Design review of a minibinder against the ribonuclease VapC

The site on ribonuclease VapC from Rhodospirillales posed a mixed chemical problem. Its helices present aromatic and aliphatic side chains among charged ones, while the adjoining loops expose polar backbone. A binder has to cover such a surface without stripping water from polar groups that it cannot then satisfy. All structures and outcomes described here were computed, and none was measured in an experiment.

Target sequence: MSARIVDASVAVRWFFPEPGREEALGILRSASFLAAPDLIVPEVCNVAWKKVRLGQARPDQAMDISRRLRGFFADLAPSPTIAPRAVEIALEIGHPVYDCFYVALAEQRSLPLTTADRRLAARLAGTAYKGLVQPLGCQPLG

Starting binder: MIERKDLFAIKDDEEFYAGAKEFIEEYQASGNYDKEILRNQVRAAALFHILNVEGSKFTEDDLEEVLELIK

Folding the sequences together gives this model.
Amino acid sequence: MSARIVDASVAVRWFFPEPGREEALGILRSASFLAAPDLIVPEVCNVAWKKVRLGQARPDQAMDISRRLRGFFADLAPSPTIAPRAVEIALEIGHPVYDCFYVALAEQRSLPLTTADRRLAARLAGTAYKGLVQPLGCQPLG
Amino acid sequence: MIERKDLFAIKDDEEFYAGAKEFIEEYQASGNYDKEILRNQVRAAALFHILNVEGSKFTEDDLEEVLELIK
Repeated sequence: MSARIVDASVAVRWFFPEPGREEALGILRSASFLAAPDLIVPEVCNVAWKKVRLGQARPDQAMDISRRLRGFFADLAPSPTIAPRAVEIALEIGHPVYDCFYVALAEQRSLPLTTADRRLAARLAGTAYKGLVQPLGCQPLG
Repeated sequence: MIERKDLFAIKDDEEFYAGAKEFIEEYQASGNYDKEILRNQVRAAALFHILNVEGSKFTEDDLEEVLELIK
């Protein structure tokens, strides 16, 4: 297994019972290291907060995630270093910039981006960024 | 064909600690290991245990102790 970028859709599956959780856990078991934009922290924290509001998670679980999520990443890249390229990509493909931080980082590191967000994967499939994305549970294209 | 305990499935703190130690020993005994990869994998498993096992008393100090076993 090689290094890869993961987004919040993959990371939330590490902590919550979502479809695709076993595939997401497979990423943890086999990756040589994981990277993400530091934006992944507030993204996952927000999901945890929503889970608590819905009675689907305990408050202490959300607090623990907030404290420890960073430890899963060998490279938690500062968003300011990614932002200019992320905006360029967002303008090019007409997609919300938040997701484009992950695409930009994948490009900058020459690493695949794994995502469980099928809408993001579908959007990228028709662009020059197709080769950077690996939908969760799919084999890399040859 | 490696049959090994899945660290991510362990619910008991003491079993996790012992399993992590065994995992490190087996990985290092292979003679072909990458210290940073091993460290990343053990850290991920321990953080997962801390975060997913309700009532776990496994701490970050315990994690550091386990990581010190990596040569």

Each variant was made from, and compared with, the best design up to that point, called the reference.

The first variant was L51M+E68K. Binder L51, in helix 3, lay among target F15, D64, I65, R68 and F72, while binder E68, in helix 4, had no lasting contact. The pair was predicted to be beneficial and was carried forward. M51 kept the same neighbours, although binder N52 lost its hydrogen bonds to target W14 and R21. Flexible methionine may fit this pocket better than branched leucine, but the charge reversal could also have contributed.

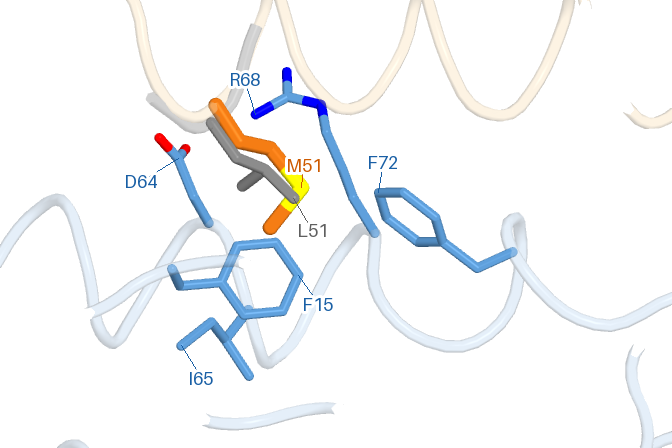
L51M, with the old side chain in gray, the new one in orange, and target F15, D64, I65, R68 and F72 in blue. In every panel, a dashed line is a polar contact in that particular model; the text counts only contacts that most of the models share.

I37V+R43E changed two helix 3 residues that rested against target S32 and G71, respectively. It was predicted to be strongly deleterious. Neither replacement held a contact, and binder N40 lost its hydrogen bond to the backbone of target S32. Shorter side chains may have loosened this edge of the interface.

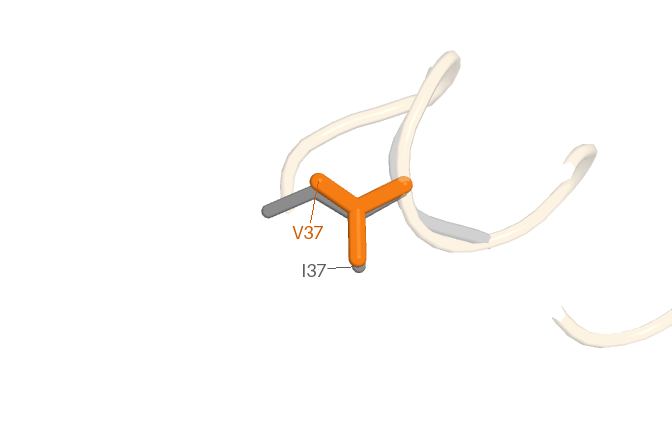
I37V, with the old binder laid onto the new pose and no target residue close enough to draw.

N52M replaced a helix 3 asparagine that now only grazed target W14, F15 and R21. Predicted to be beneficial, this single change joined the reference. M52 settled against target F15. The likely gain came from exchanging an amide that had lost its partners for a nonpolar chain long enough to cover part of an aromatic ring.

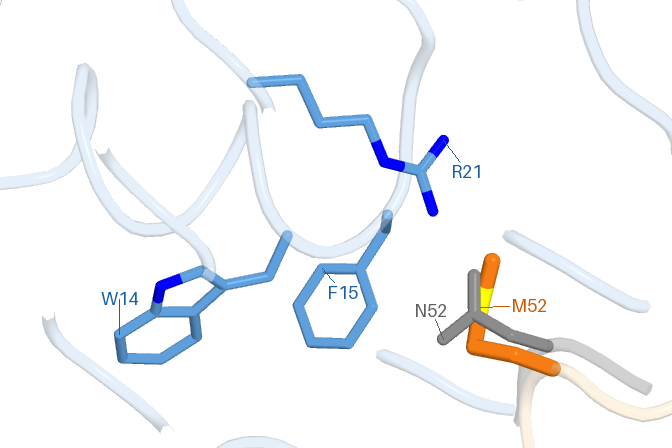
N52M beside target W14, F15 and R21.

N40F+L47Y put two rings on helix 3, where N40 had hydrogen-bonded to the backbone of target S32 and L47 had touched target R68, G71 and F72. The predicted effect was severely deleterious. F40 spread across target S32, F33, L34, F72, F73 and A74, Y47 kept the leucine's partners, and binder F48 reached target F72. The wider contact perhaps failed to repay the cost of covering loop backbone with a ring that cannot replace an amide's hydrogen bond. Crowding by the tyrosine was also possible.

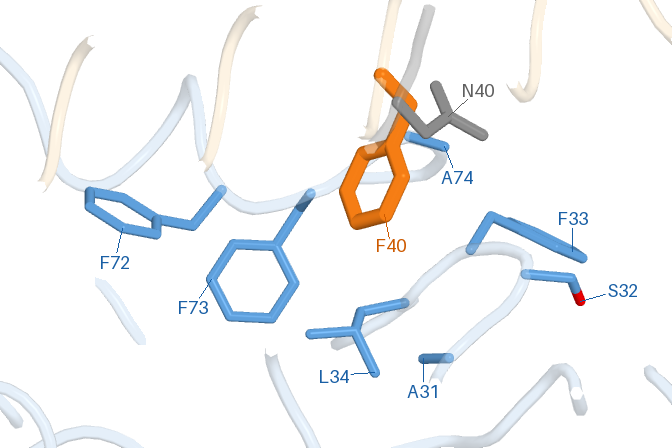
N40F among target A31, S32, F33, L34, F72, F73 and A74.

I37V+A44G trimmed binder I37, next to target S32, and binder A44, against target F72. This was predicted to be deleterious. Both contacts became marginal, binder D6 lost its salt bridge to target R29, and binder N40 lost its backbone bond, although binder R4, N40 and F48 found new contacts. Each change removed a carbon from the interface, and glycine may also have made helix 3 less stable.

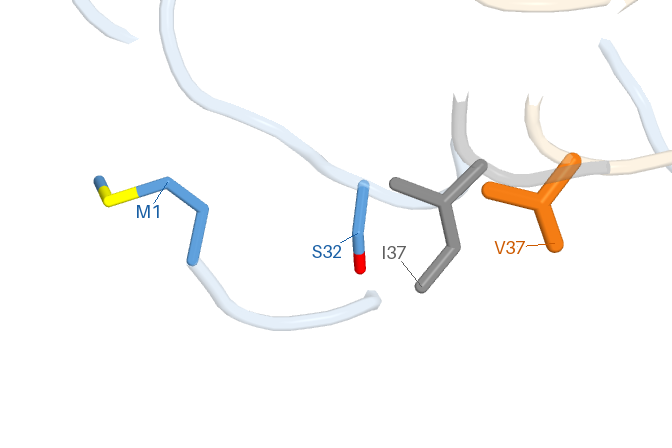
I37V near target M1 and S32.

R43Y exchanged a binder arginine that only brushed target G71 in the reference. On its own, it was predicted to be strongly deleterious. Y43 sat more firmly against G71, but binder D6 and I50 lost packing against target R29 and R68, respectively. The local contact did not explain so large a penalty; arginine's charge or flexibility may have mattered.

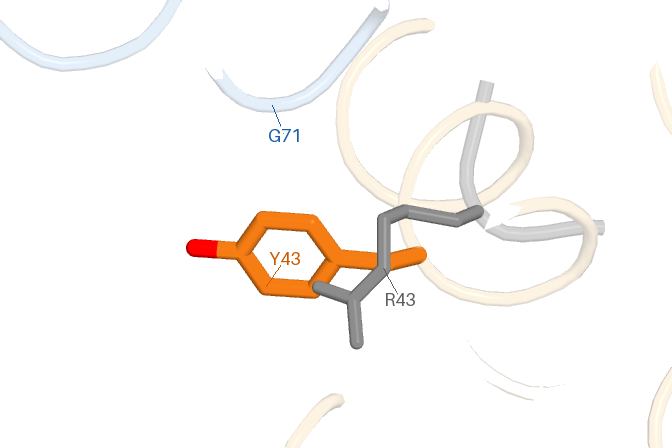
R43Y beside target G71.

Q41T shortened a helix 3 glutamine that hydrogen-bonded to the backbone of target A31. The change was predicted to be deleterious. T41 made only glancing contact with target A31 and S32. Threonine is polar, but its hydroxyl probably sat too close to the helix to bridge the gap to the loop.

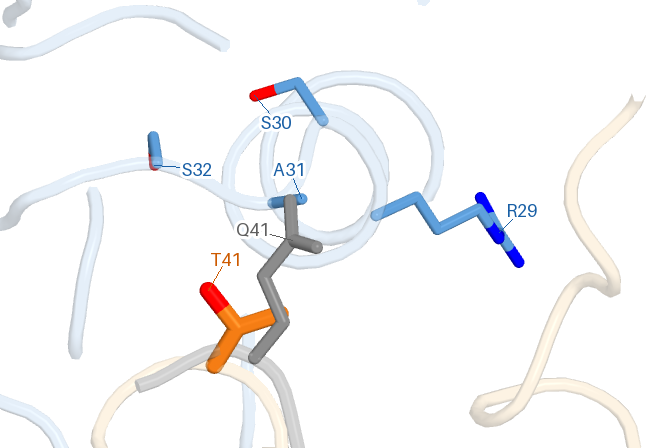
Q41T with target R29, S30, A31 and S32.

R4K+F16L altered residues in binder helices 1 and 2, neither of which consistently touched the target. The combination was predicted to be beneficial and became the reference. K4 hydrogen-bonded to the backbone of target L28 and A31 and lay along R29, while L16 stayed out of the interface. Binder N40 gained bonds to the backbone of target G71 and F73, binder I37 moved from target S32 to F33, and binder D6 gave up its salt bridge. An ammonium group suits the free carbonyls at the end of a helix, which may explain the gain, though an internal adjustment around L16 could not be excluded.

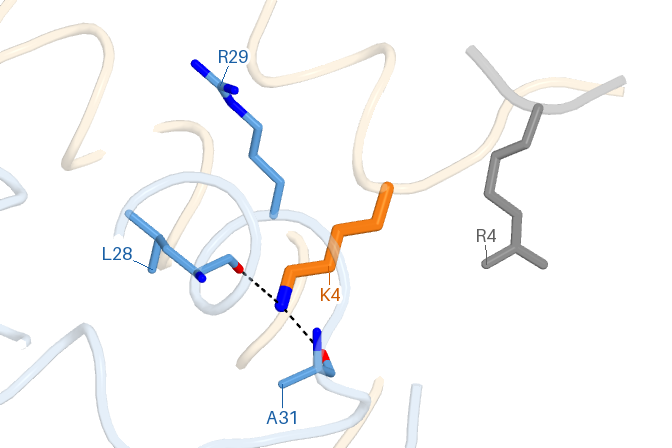
R4K with target L28, R29 and A31, the old binder laid onto the new pose.

F8E+Q41V replaced the helix 1 ring that covered target L28 and R29, along with the glutamine now bonded to the backbone of target S32. The variant was predicted to be highly deleterious. It could not be placed reliably on the target, so no new contacts could be assigned. Putting a charge against leucine while removing a backbone bond plausibly undid neighbouring anchors together.

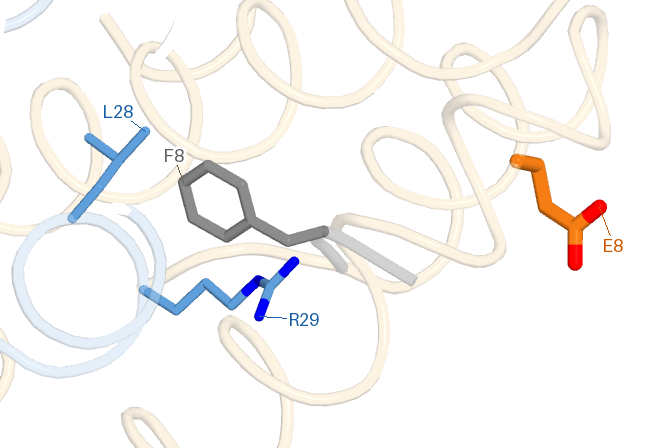
F8E with target L28 and R29, the variant laid onto the earlier design's pose.

K4N+N40S shortened the binder side chains bonded to the backbone of target L28 and A31 and of target G71 and F73, respectively. A deleterious effect was predicted. N4 lost regular contact and S40 merely skimmed target F33 and A74, while binder I37 and Q41 leaned on target S32. Polarity without reach was apparently insufficient.

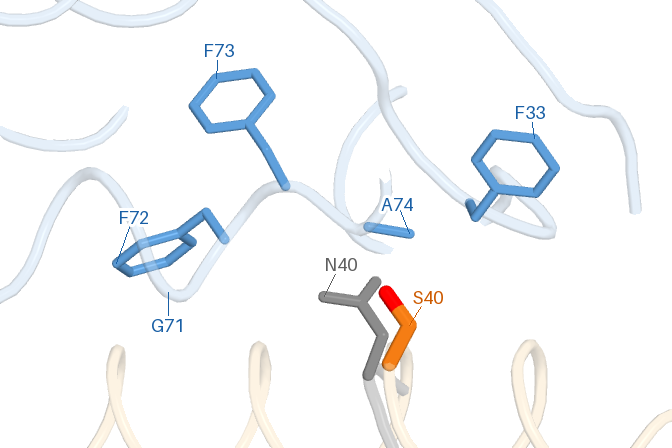
N40S with target F33, G71, F72, F73 and A74.

K4R+F8M changed the lysine bonded to target L28 and A31 and the phenylalanine lying over target L28 and R29. Together they were predicted to be strongly deleterious. R4 retained the backbone bonds but no longer lay along R29, and M8 kept the ring's neighbours. Farther away, binder N40 lost its bonds to target G71 and F73, and binder I37 slid from target F33 to S32. The shape of the helix 1 side chains may therefore influence how helix 3 meets the loops.

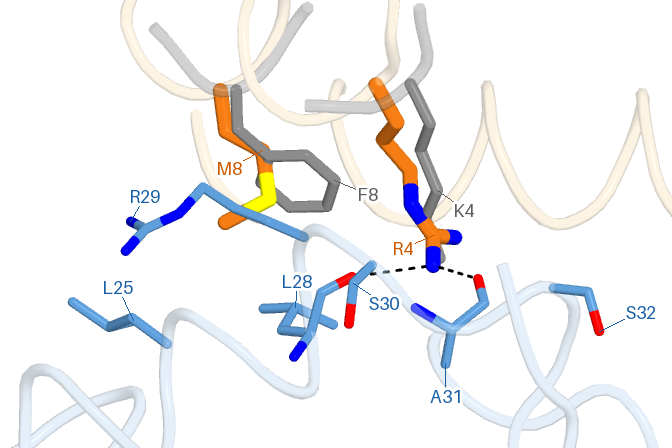
K4R+F8M with target L25, L28, R29, S30, A31 and S32.

K5I replaced a helix 1 lysine that ran alongside target R29. It was predicted to be deleterious. I5 made no dependable contact, and the adjacent K4 lost both its backbone bonds and its hold on R29. The return of the binder D6 salt bridge did not compensate. K5 probably helped to position its neighbour.

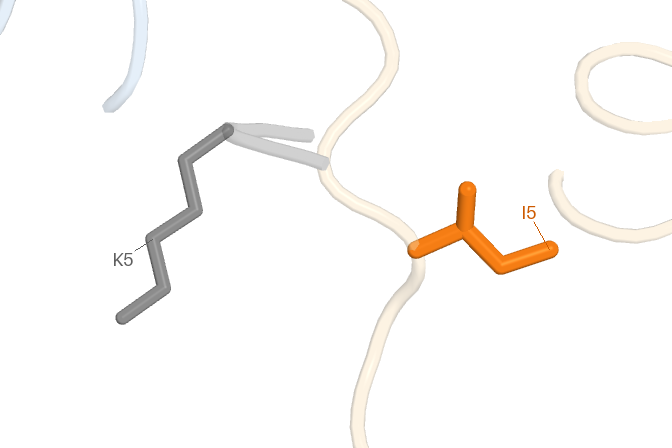
K5I, with the old binder laid onto the new pose and no target residue near enough to show.

In N40E+R43Y, the outgoing asparagine bonded to the backbone of target G71 and F73 and touched A74, and the arginine rested on G71. The prediction was strongly deleterious. E40 kept only the A74 contact, Y43 stayed on G71, and binder I37, Q41 and A44 lost interactions. A carboxylate cannot donate hydrogen bonds to backbone carbonyls, but R43Y had been costly alone, so the glutamate's share was uncertain.

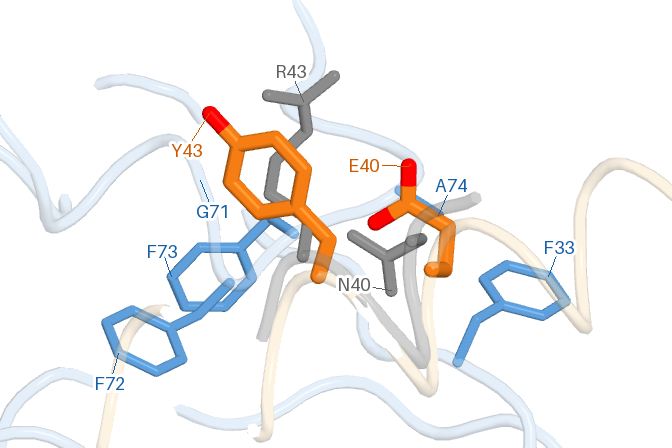
N40E+R43Y with target F33, G71, F72, F73 and A74.

Y17R+Y27Q replaced two helix 2 tyrosines that had no persistent contact with the target. This variant was predicted to be beneficial, and both changes were kept. Neither new residue engaged the target, so the contacts offered no explanation. An effect on the binder's own fold or surface was possible.

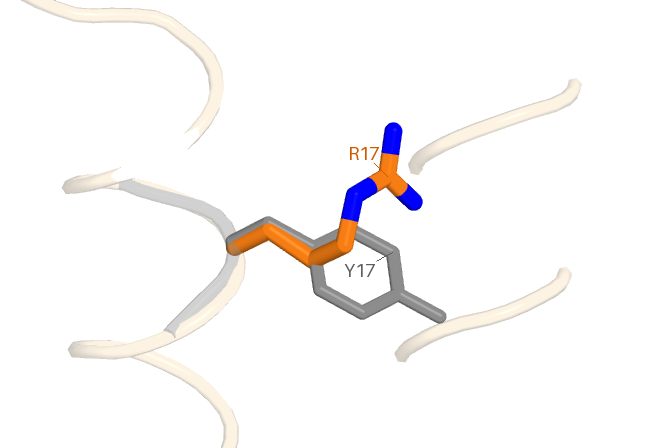
Y17R, with no target residue close enough to draw.

K5I+M51F changed the lysine beside target R29 and the methionine among target F15, D64, I65, R68 and F72. The pair was predicted to be severely deleterious. The binder shifted, and F51 lost target R68 and F72 while picking up Q61. Binder K4 let go, as it had with K5I alone. The larger penalty here suggested that a rigid ring also fitted the pocket poorly.

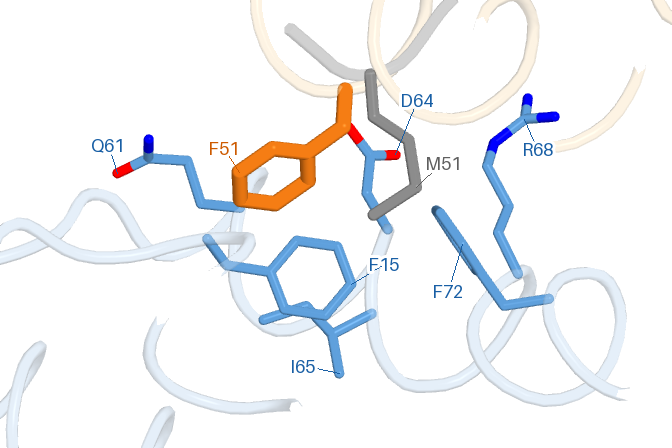
M51F among target F15, Q61, D64, I65, R68 and F72.

K4F+M51L removed the amine bonded to target L28 and A31 and restored leucine in the pocket lined by target F15 and F72. Its predicted effect was strongly deleterious. F4 touched only target R29, L51 kept the methionine's partners, and binder N40 lost its backbone bonds as I37 left target F33. The missing hydrogen bonds seemed the likelier cause, although the changes were not separated.

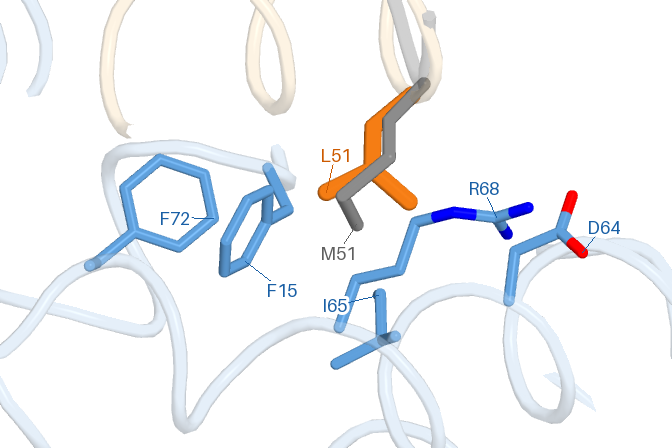
M51L among target F15, D64, I65, R68 and F72.

Q41L put a hydrocarbon of similar size in place of the amide bonded to the backbone of target S32. This change alone was predicted to be highly deleterious. L41 still touched S32 but could not hydrogen-bond to it. Taken with Q41T, this implied that the position needed both length and a polar tip.

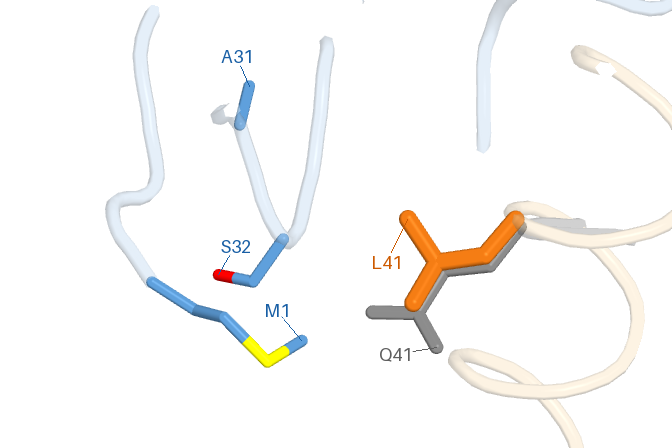
Q41L near target M1, A31 and S32.

I37V+M52N altered the binder residues lying against target F33 and F15, respectively. It was predicted to be strongly deleterious. V37 moved to target S32, and N52 scarcely reached target W14, F15 and R21. Binder K4 lost its backbone bonds and K5 its contact, while binder D6 and N40 regained their earlier partners, target R29 and S32. Undoing the favourable N52M probably accounted for part of the loss.

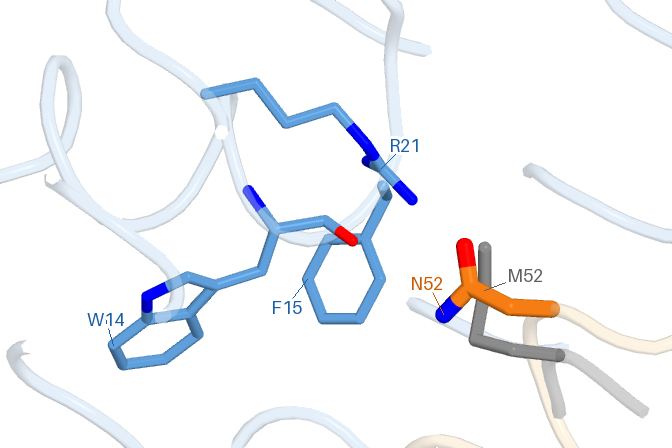
M52N beside target W14, F15 and R21.

The best design overall carried R4K+F16L+Y17R+Y27Q+L51M+N52M+E68K. It was predicted to be far better than the starting binder, and its interface was modelled with confidence.

Final binder: MIEKKDLFAIKDDEELRAGAKEFIEEQQASGNYDKEILRNQVRAAALFHIMMVEGSKFTEDDLEEVLKLIK

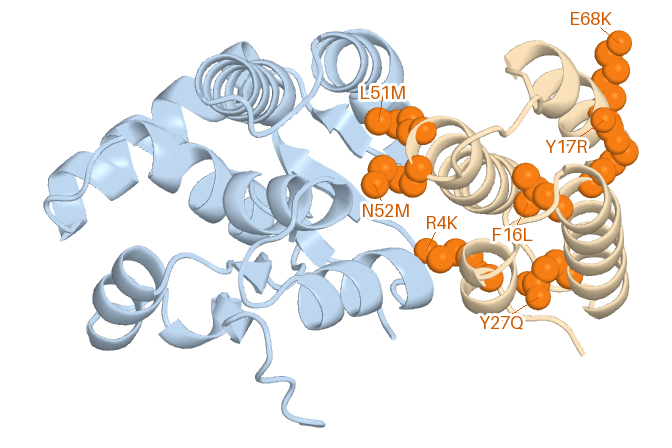
The final complex, with the target in pale blue, the binder in pale orange and the side chains that differ from the start as orange spheres.

The predictions favoured a nonpolar face on binder helix 3, with A44, L47 and F48 around target F72, and flexible methionines at 51 and 52 against target F15. Binder F8 covered target L28 and R29, I37 met target F33, and E60 formed a salt bridge with target R68. Around this core they favoured polar side chains able to reach target backbone: K4, supported by K5, for target L28 and A31, N40 for target G71 and F73, and Q41 for target S32. Arginine was preferred at binder position 43.

Single changes supported binder K5, Q41, R43 and M52; the other preferences rested on paired changes or on modelled contacts alone. The predictions argued against shortening the backbone-binding residues or making them nonpolar, replacing binder F8, trimming I37 or A44, and adding rings at binder positions 40, 43, 47 or 51. They favoured keeping the hydrogen bonds to the target's backbone over simply covering more of its surface.